# Nanobody substitutions against a Pseudoalteromonas XRE family transcriptional regulator

Target sequence: MKSEDFRSFLNKYRLSKQQAMHIFGFKKTTYHKYTSPKYEEEMSNSVSIICECLDHMGKGKAKRYLELKLSTHRDKSVRKLLT

Starting nanobody, numbered sequentially like the target: QVQLVESGGGLVQAGGSLRLSCAVSGRTASDYDMGWFRQAPGKEREFVAGISRTGGTTYVADSAKGRFTISRDNAKNSVYLQMDSLKPEDTALYYCAALFNADPDDGPEEEYYDYWGQGTQVTVSS

Co-folded model of the target and the binder:
């Protein structure tokens, strides 16, 4: 998985920066690195597997799982996916 | 991928107004926070104004507060900078820039912007 694929994944599920950082455990600098078009390396294997598993679930189930993972975020605005 | 084209620059008298436009190529404009930056001769590029991908949050640098307004029309894939009460010190090359899916406080951080336009010249005569 390359940065283009990761950006497409974030757009598919409408994940914000803060949501992506929470789900994947990224610091701000890692998030910007992995979403940059200048980053040409493969993403970490764990990131690739997470994205692939969610895509395999189908969109409805994946959204429910993502909201479950987001429910632990301290900021209420981060806990819900955009519809 | 994302292409940005600025327009609306020109020569204007002090106290005048200009409206800059930034045309975003592609249907993904709503995935990007947008910013305007400027670079005067002999100076470093500086942040002018930013707008969130939904248009719900805007920022304006202190040097431009009360005079400049940023807006966007996602249906037209365009971002605008309305510049009023222009001063000679506003003379610069103005750049539109795009930042993928970020936070409001990332707007001034030039190093995070992935896409840049070629710039449009604004010249304010005294």
């Amino acid at each position: 998985m390359k940065s283009e694929d990761f950006r497409s994944f974030l757009n598919k599920y409408r994940l914000s920066k803060q949501q992506a950082m929470h789900i994947f455990g990224f610091k701000k600098t890692t998030y910007h690195k992995y979403t940059s078009p200048k980053y040409e390396e493969e993403m970490s294997n764990s990131v690739s597997i997470i994205c692939e598993c969610l895509d395999h679930m189908g969109k409805g189930k994946a959204k429910r799982y993502l909201e479950l993972k987001l429910s632990t975020h301290r900021d209420k605005s981060v806990r819900k996916l955009l519809t | 991928q994302v292409q940005l084209v600025e327009s609306g620059g020109g020569l204007v008298q002090a106290g005048g107004s200009l409206r800059l436009s930034c045309a975003v190529s592609g249907r993904t404009a709503s995935d990007y926070d947008m910013g305007w930056f400027r670079q005067a001769p002999g100076k470093e590029r500086e942040f002018v104004a930013g707008i969130s991908r939904t248009g719900g949050t805007t920022y304006v640098a202190d040097s431009a507060k009360g005079r400049f307004t940023i807006s966007r029309d996602n249906a037209k894939n365009s971002v605008y900078l309305q510049m009023d009460s222009l001063k000679p010190e506003d003379t610069a090359l103005y750049y539109c820039a795009a930042l993928f899916n970020a936070d409001p406080d990332d707007g001034p951080e030039e190093e995070y912007y992935d896409y840049w336009g070629q710039g449009t010249q604004v010249t304010v005569s005294s």

Every structure and every verdict on binding here comes from computation rather than experiment.

## D31Y/N101R

Problem: In the starting binder, our first reference, D31 (CDR1) hydrogen-bonds to target N11, while N101 (CDR3) bonds to target Y31 and the target's L15 backbone. What does enlarging both do?

Solution: The calculation disfavors this mutant. It yields no reliable pose, so contacts cannot explain the loss.

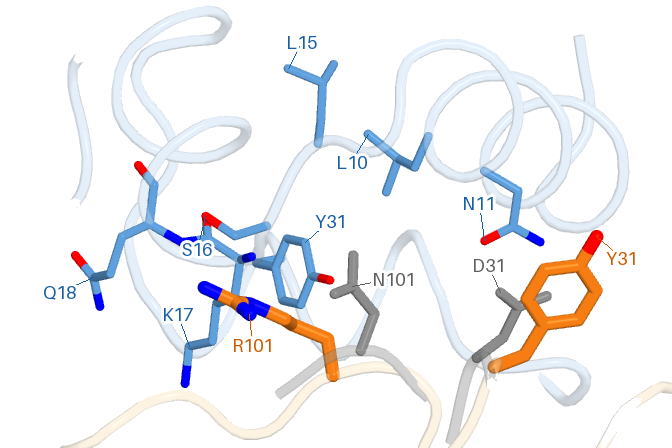
D31Y/N101R laid onto the reference pose near target N11, L15 and Y31, with old side chains gray, new ones orange and target residues blue. Only one of the repeated predictions is pictured each time, with dashes for its possible hydrogen bonds; the text follows the consensus of the predictions, so the two can differ.

## D31Y/R53W

Problem: Binder D31 bonds to target N11, and R53 (CDR2) has no stable partner. How do two aromatics fare?

Solution: The pair is favored and becomes the reference. Binder Y31 lies against target L10, N11 and R14 and bonds to the L10 and L15 backbone, while W53 rests on target R14 and L82. The added packing probably outweighs a lost hydrogen bond between binder D114 and target S36.

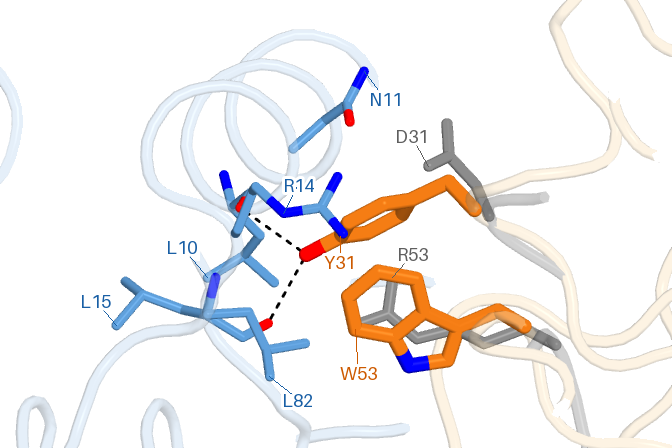
D31Y/R53W beside target L10, N11, R14, L15 and L82.

## N101R/G107Y

Problem: Binder N101 touches target L15, S16 and Y31, whereas G107 (CDR3) makes no lasting contact. What happens with arginine and tyrosine?

Solution: The calculation strongly favors this mutant, our new reference. R101 hydrogen-bonds to target N11 and the L10 and L15 backbone, keeping its own backbone bond to target Y31. Y107 finds no steady partner, so arginine's reach and multiple donors are the likelier explanation. D31Y/N101R, disfavored on its own, is now part of the reference: context matters.

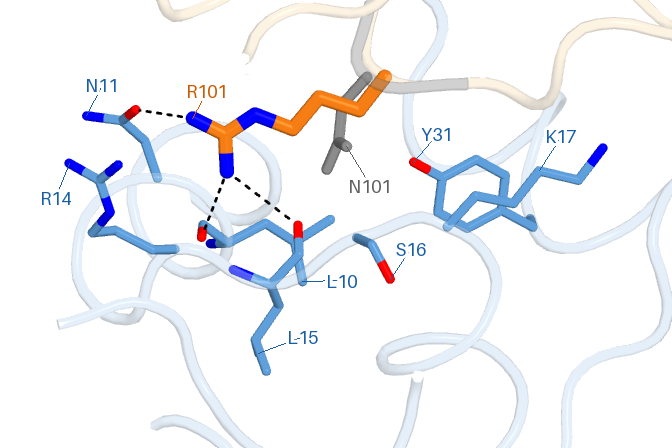
N101R among target L10, N11, L15 and Y31.

## Y31D/W53R

Problem: Binder Y31 now leans on target N11, and W53 on target R14 and L82. What if both revert?

Solution: Reversion is disfavored. D31 recovers its bond to target N11, but R53 sits near target R14, positive beside positive. Repulsion and lost aromatic packing plausibly both contribute.

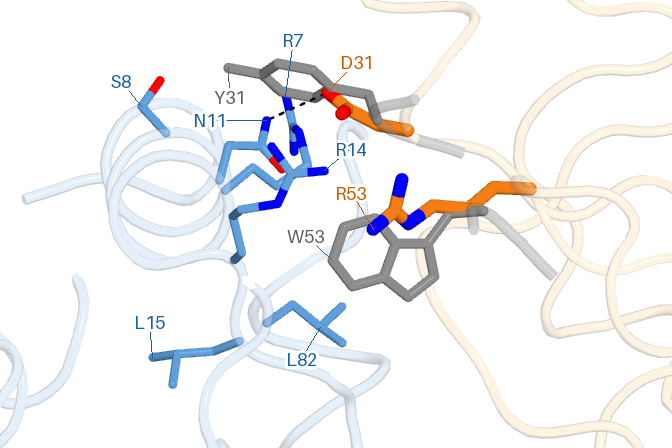
Y31D/W53R near target N11, R14 and L82.

## D106S/D114N

Problem: In CDR3, D106 forms salt bridges with target K17 and K28, and D114 touches target P37. Can neutral residues stand in?

Solution: This mutant is heavily disfavored, with no dependable pose. Losing the acid that pairs with those lysines is a possible cause, though D114N could also matter.

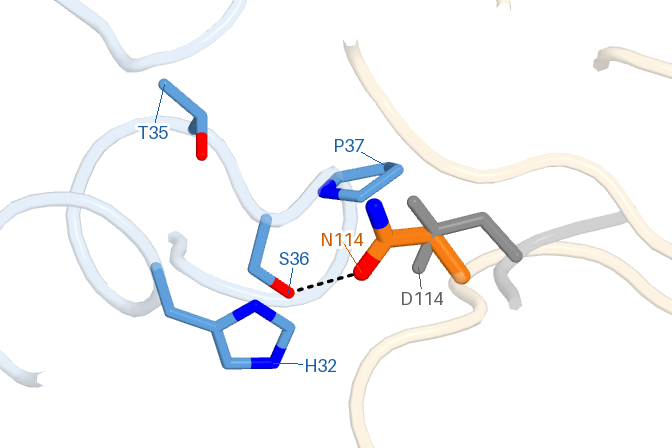
D114N near target S36 and P37.

## R101K/D106W

Problem: Binder R101 bonds to target L10, N11, L15 and Y31, and D106 pairs with target K17 and K28. How do lysine and tryptophan compare?

Solution: The calculation disfavors them by a wide margin, and the pose is uncertain. Lysine keeps the charge but lacks arginine's flat array of donors, and tryptophan cannot form salt bridges. Either might be responsible.

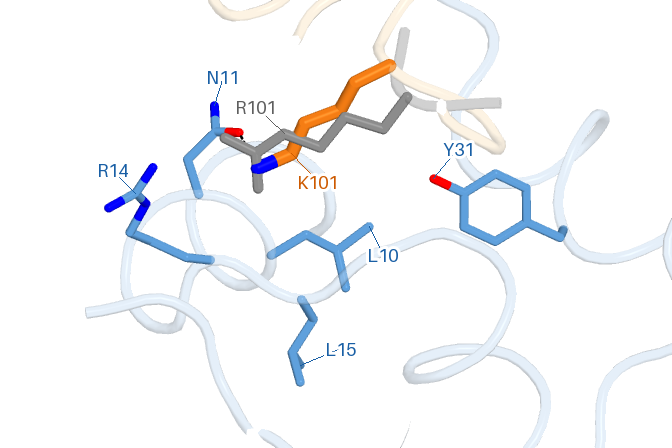
R101K near target L10, N11, L15 and Y31.

## L99I/E111K

Problem: Neither L99 nor E111, both in CDR3, touches the target consistently. Does replacing them matter?

Solution: It does: the mutant is favored and becomes the reference. I99 grazes target H32, K111 has no stable partner, and binder Y31 gains packing against target R7. These small shifts do not clearly explain the gain.

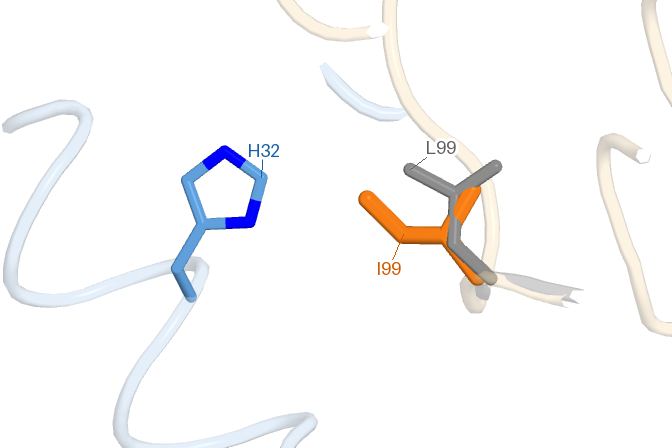
L99I beside target H32.

## R101G/Y115L

Problem: Binder R101 bonds to target N11 and the nearby backbone, while Y115 (CDR3) rests on target P37. What do smaller residues do?

Solution: They are strongly disfavored. G101 keeps only the backbone bond to target Y31, L115 loses hold of target P37, and binder Y31 leaves target R7. Stripping both hydrogen bonds and packing probably explains the drop.

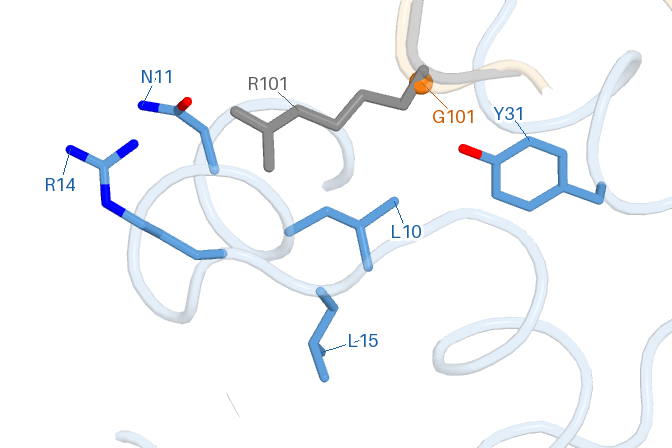
R101G near target L10, N11, L15 and Y31.

## D103F/D114R

Problem: Binder D103 (CDR3) forms a salt bridge with target K17 and a hydrogen bond with target Q18, while D114 touches target P37. What follows from exchanging both acids?

Solution: The calculation sharply disfavors the mutant. It docks differently, with F103 against target K12, Y13 and K59, and R114 paired with target E4. The new contacts seem a poor trade for the original arrangement.

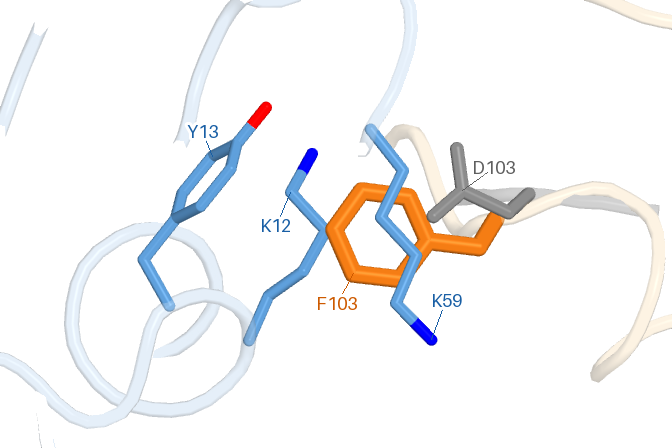
D103F near target K12, Y13 and K59, with the old binder laid onto the new pose.

## Y31Q/A102V

Problem: Binder Y31 covers target R7 and N11, and A102 (CDR3) just brushes target K17 and H32. How do glutamine and valine fit?

Solution: This pair is disfavored. V102 packs against target K17 and H32, but Q31 touches only target N11. Binder D103 loses its salt bridge to target K17, and W53 loses target L82. Valine may crowd the lysine, though the missing ring could matter too.

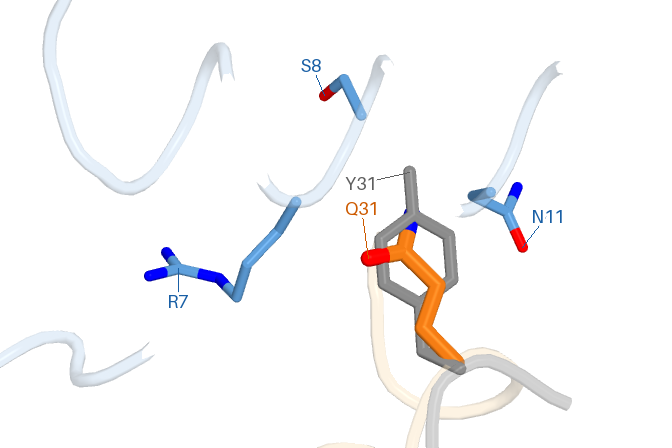
Y31Q beside target R7 and N11.

## I99V/R101L

Problem: Binder I99 skims target H32, and R101 bonds to target L10, N11, L15 and Y31. What about valine and leucine?

Solution: The result is strongly disfavored. V99 loses its light contact, and L101 retains only the backbone bond to target Y31. Leucine offers bulk without side-chain donors, which probably leaves this polar site unsatisfied.

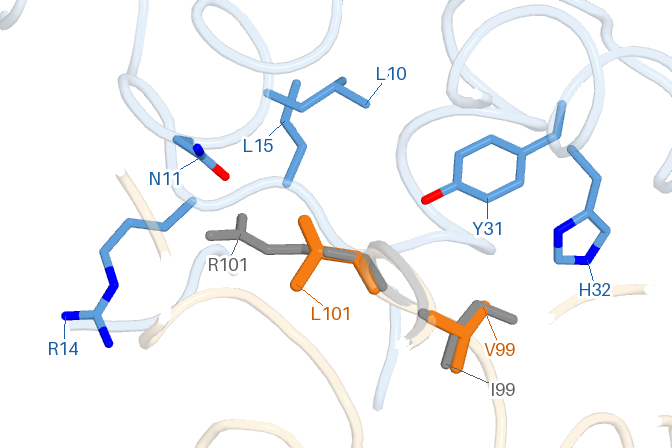
I99V/R101L near target L10, N11, L15, Y31 and H32.

## Y31E/R101N

Problem: Binder Y31 lies on target R7 and N11, and R101 also engages N11. How do glutamate and the original asparagine perform?

Solution: The calculation disfavors them. E31 bonds to target N11 but misses R7, while N101 bonds to target L15 and Y31 without reaching L10 or N11. Binder E109 gains a salt bridge to target K28 and D106 a bond to target H32, apparently too little to compensate.

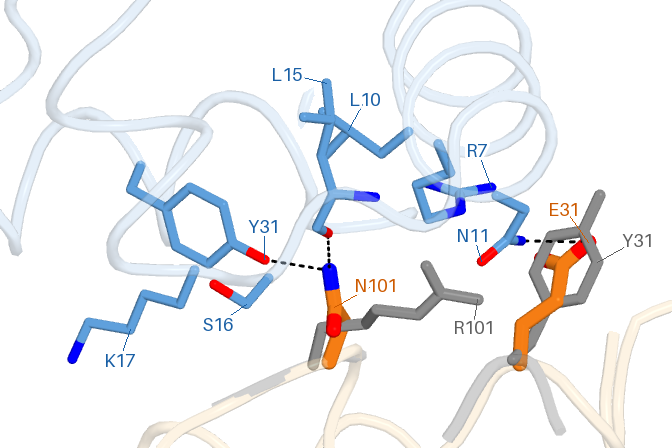
Y31E/R101N near target R7, L10, N11, L15 and Y31.

## Y31D/R101N

Problem: Binder Y31 and R101 share target N11, also reaching target R7 and L10, respectively. What if both starting residues return?

Solution: This mutant is disfavored too. D31 and N101 make the same contacts as E31 and N101 did. Both asparagine mutants lose less than those carrying lysine, glycine or leucine at 101, perhaps because asparagine still bonds to the target's L15 backbone, although the accompanying substitutions differ.

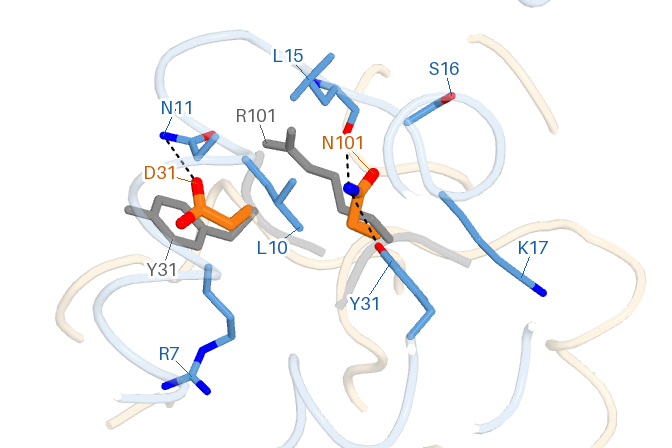
Y31D/R101N near target R7, L10, N11, L15 and Y31.

## Y31N/D106Q

Problem: Binder Y31 contacts target R7 and N11, and D106 bridges target K17 and K28. Can amides do these jobs?

Solution: The amides are disfavored. N31 touches only target N11, and Q106 trades the salt bridges for a hydrogen bond to target K17. Binder R27 also loses its salt bridge to target E4, and Y112 its packing on target K28. A neutral amide probably suits the lysines less well than an acid.

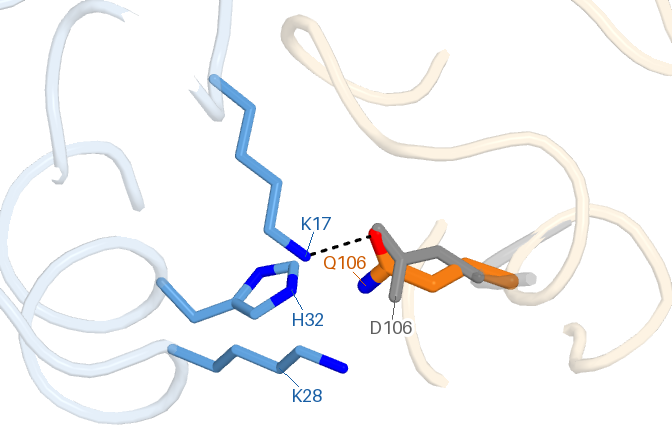
D106Q near target K17, K28 and H32.

## Y31F/F100N

Problem: Binder Y31 rests on target R7 and N11, and F100 (CDR3) nestles against target R7, L10 and T35. What do phenylalanine and asparagine bring?

Solution: The calculation heavily disfavors the combination. F31 packs against target R7 and L10, while N100 touches only target T35, bonding to its backbone. Losing the large nonpolar ring at 100 is the likelier cause, though tyrosine's hydroxyl is gone too.

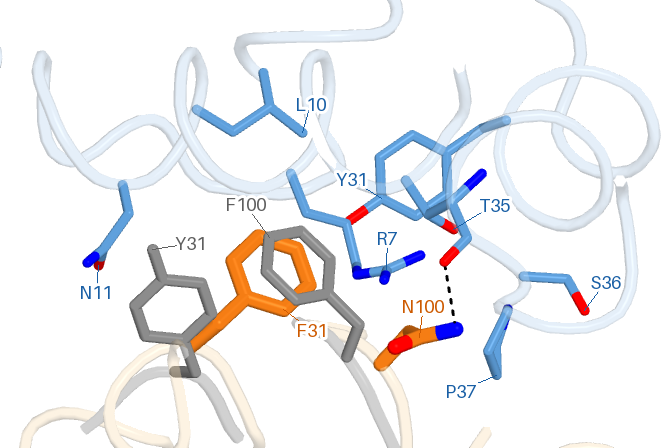
Y31F/F100N near target R7, L10, N11 and T35.

## Y31H/F100R

Problem: Binder Y31 and F100 both touch target R7, with F100 also meeting target L10 and T35. How do histidine and arginine fare?

Solution: They are strongly disfavored, and no trustworthy pose emerges. A positive charge near target R7 could be costly, but that is conjecture.

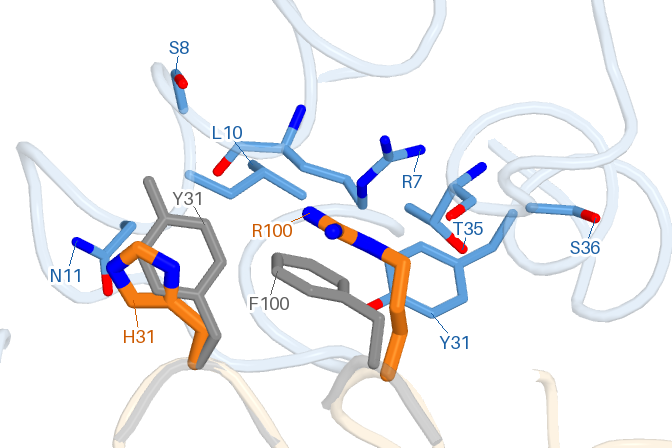
Y31H/F100R laid onto the reference pose near target R7, L10, N11 and T35.

## The resulting design

The best design carries D31Y/R53W/L99I/N101R/G107Y/E111K. It has a confidently modelled interface and is strongly favored over the start.

Final sequence: QVQLVESGGGLVQAGGSLRLSCAVSGRTASYYDMGWFRQAPGKEREFVAGISWTGGTTYVADSAKGRFTISRDNAKNSVYLQMDSLKPEDTALYYCAAIFRADPDDYPEEKYYDYWGQGTQVTVSS

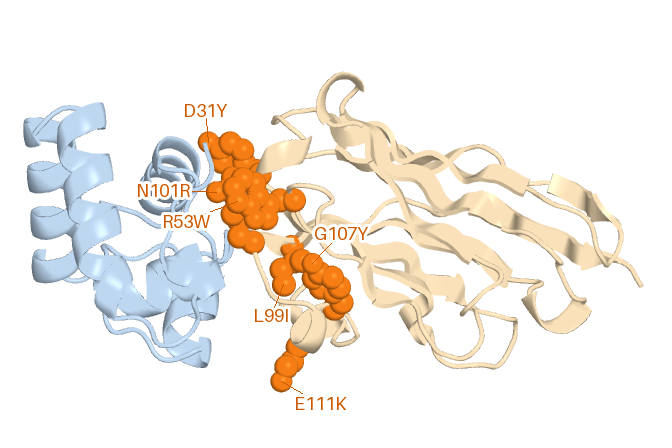
The final complex, with the target pale blue, the binder pale orange and side chains that differ from the start as orange spheres.

## What this target wants

Substitutions came in pairs, so each position's role is an inference. The predictions favor arginine at binder 101, bonding to target N11 and the L10 and L15 backbone. Around it they favor aromatics: binder Y31 on target R7 and N11, W53 on target R14 and L82, and F100 on target R7, L10 and T35.

They also favor acids at binder 103, facing target K17 and Q18, and at 106, facing target K17 and K28. Completing the modelled interface, binder R27 pairs with target E4, Y112 lies on target K28 and H32, and D114 and Y115 meet target P37.

The predictions advise against removing the acids at binder 103 and 106, swapping the aromatics for polar residues, placing positive charge beside target R14, or giving up arginine at binder 101.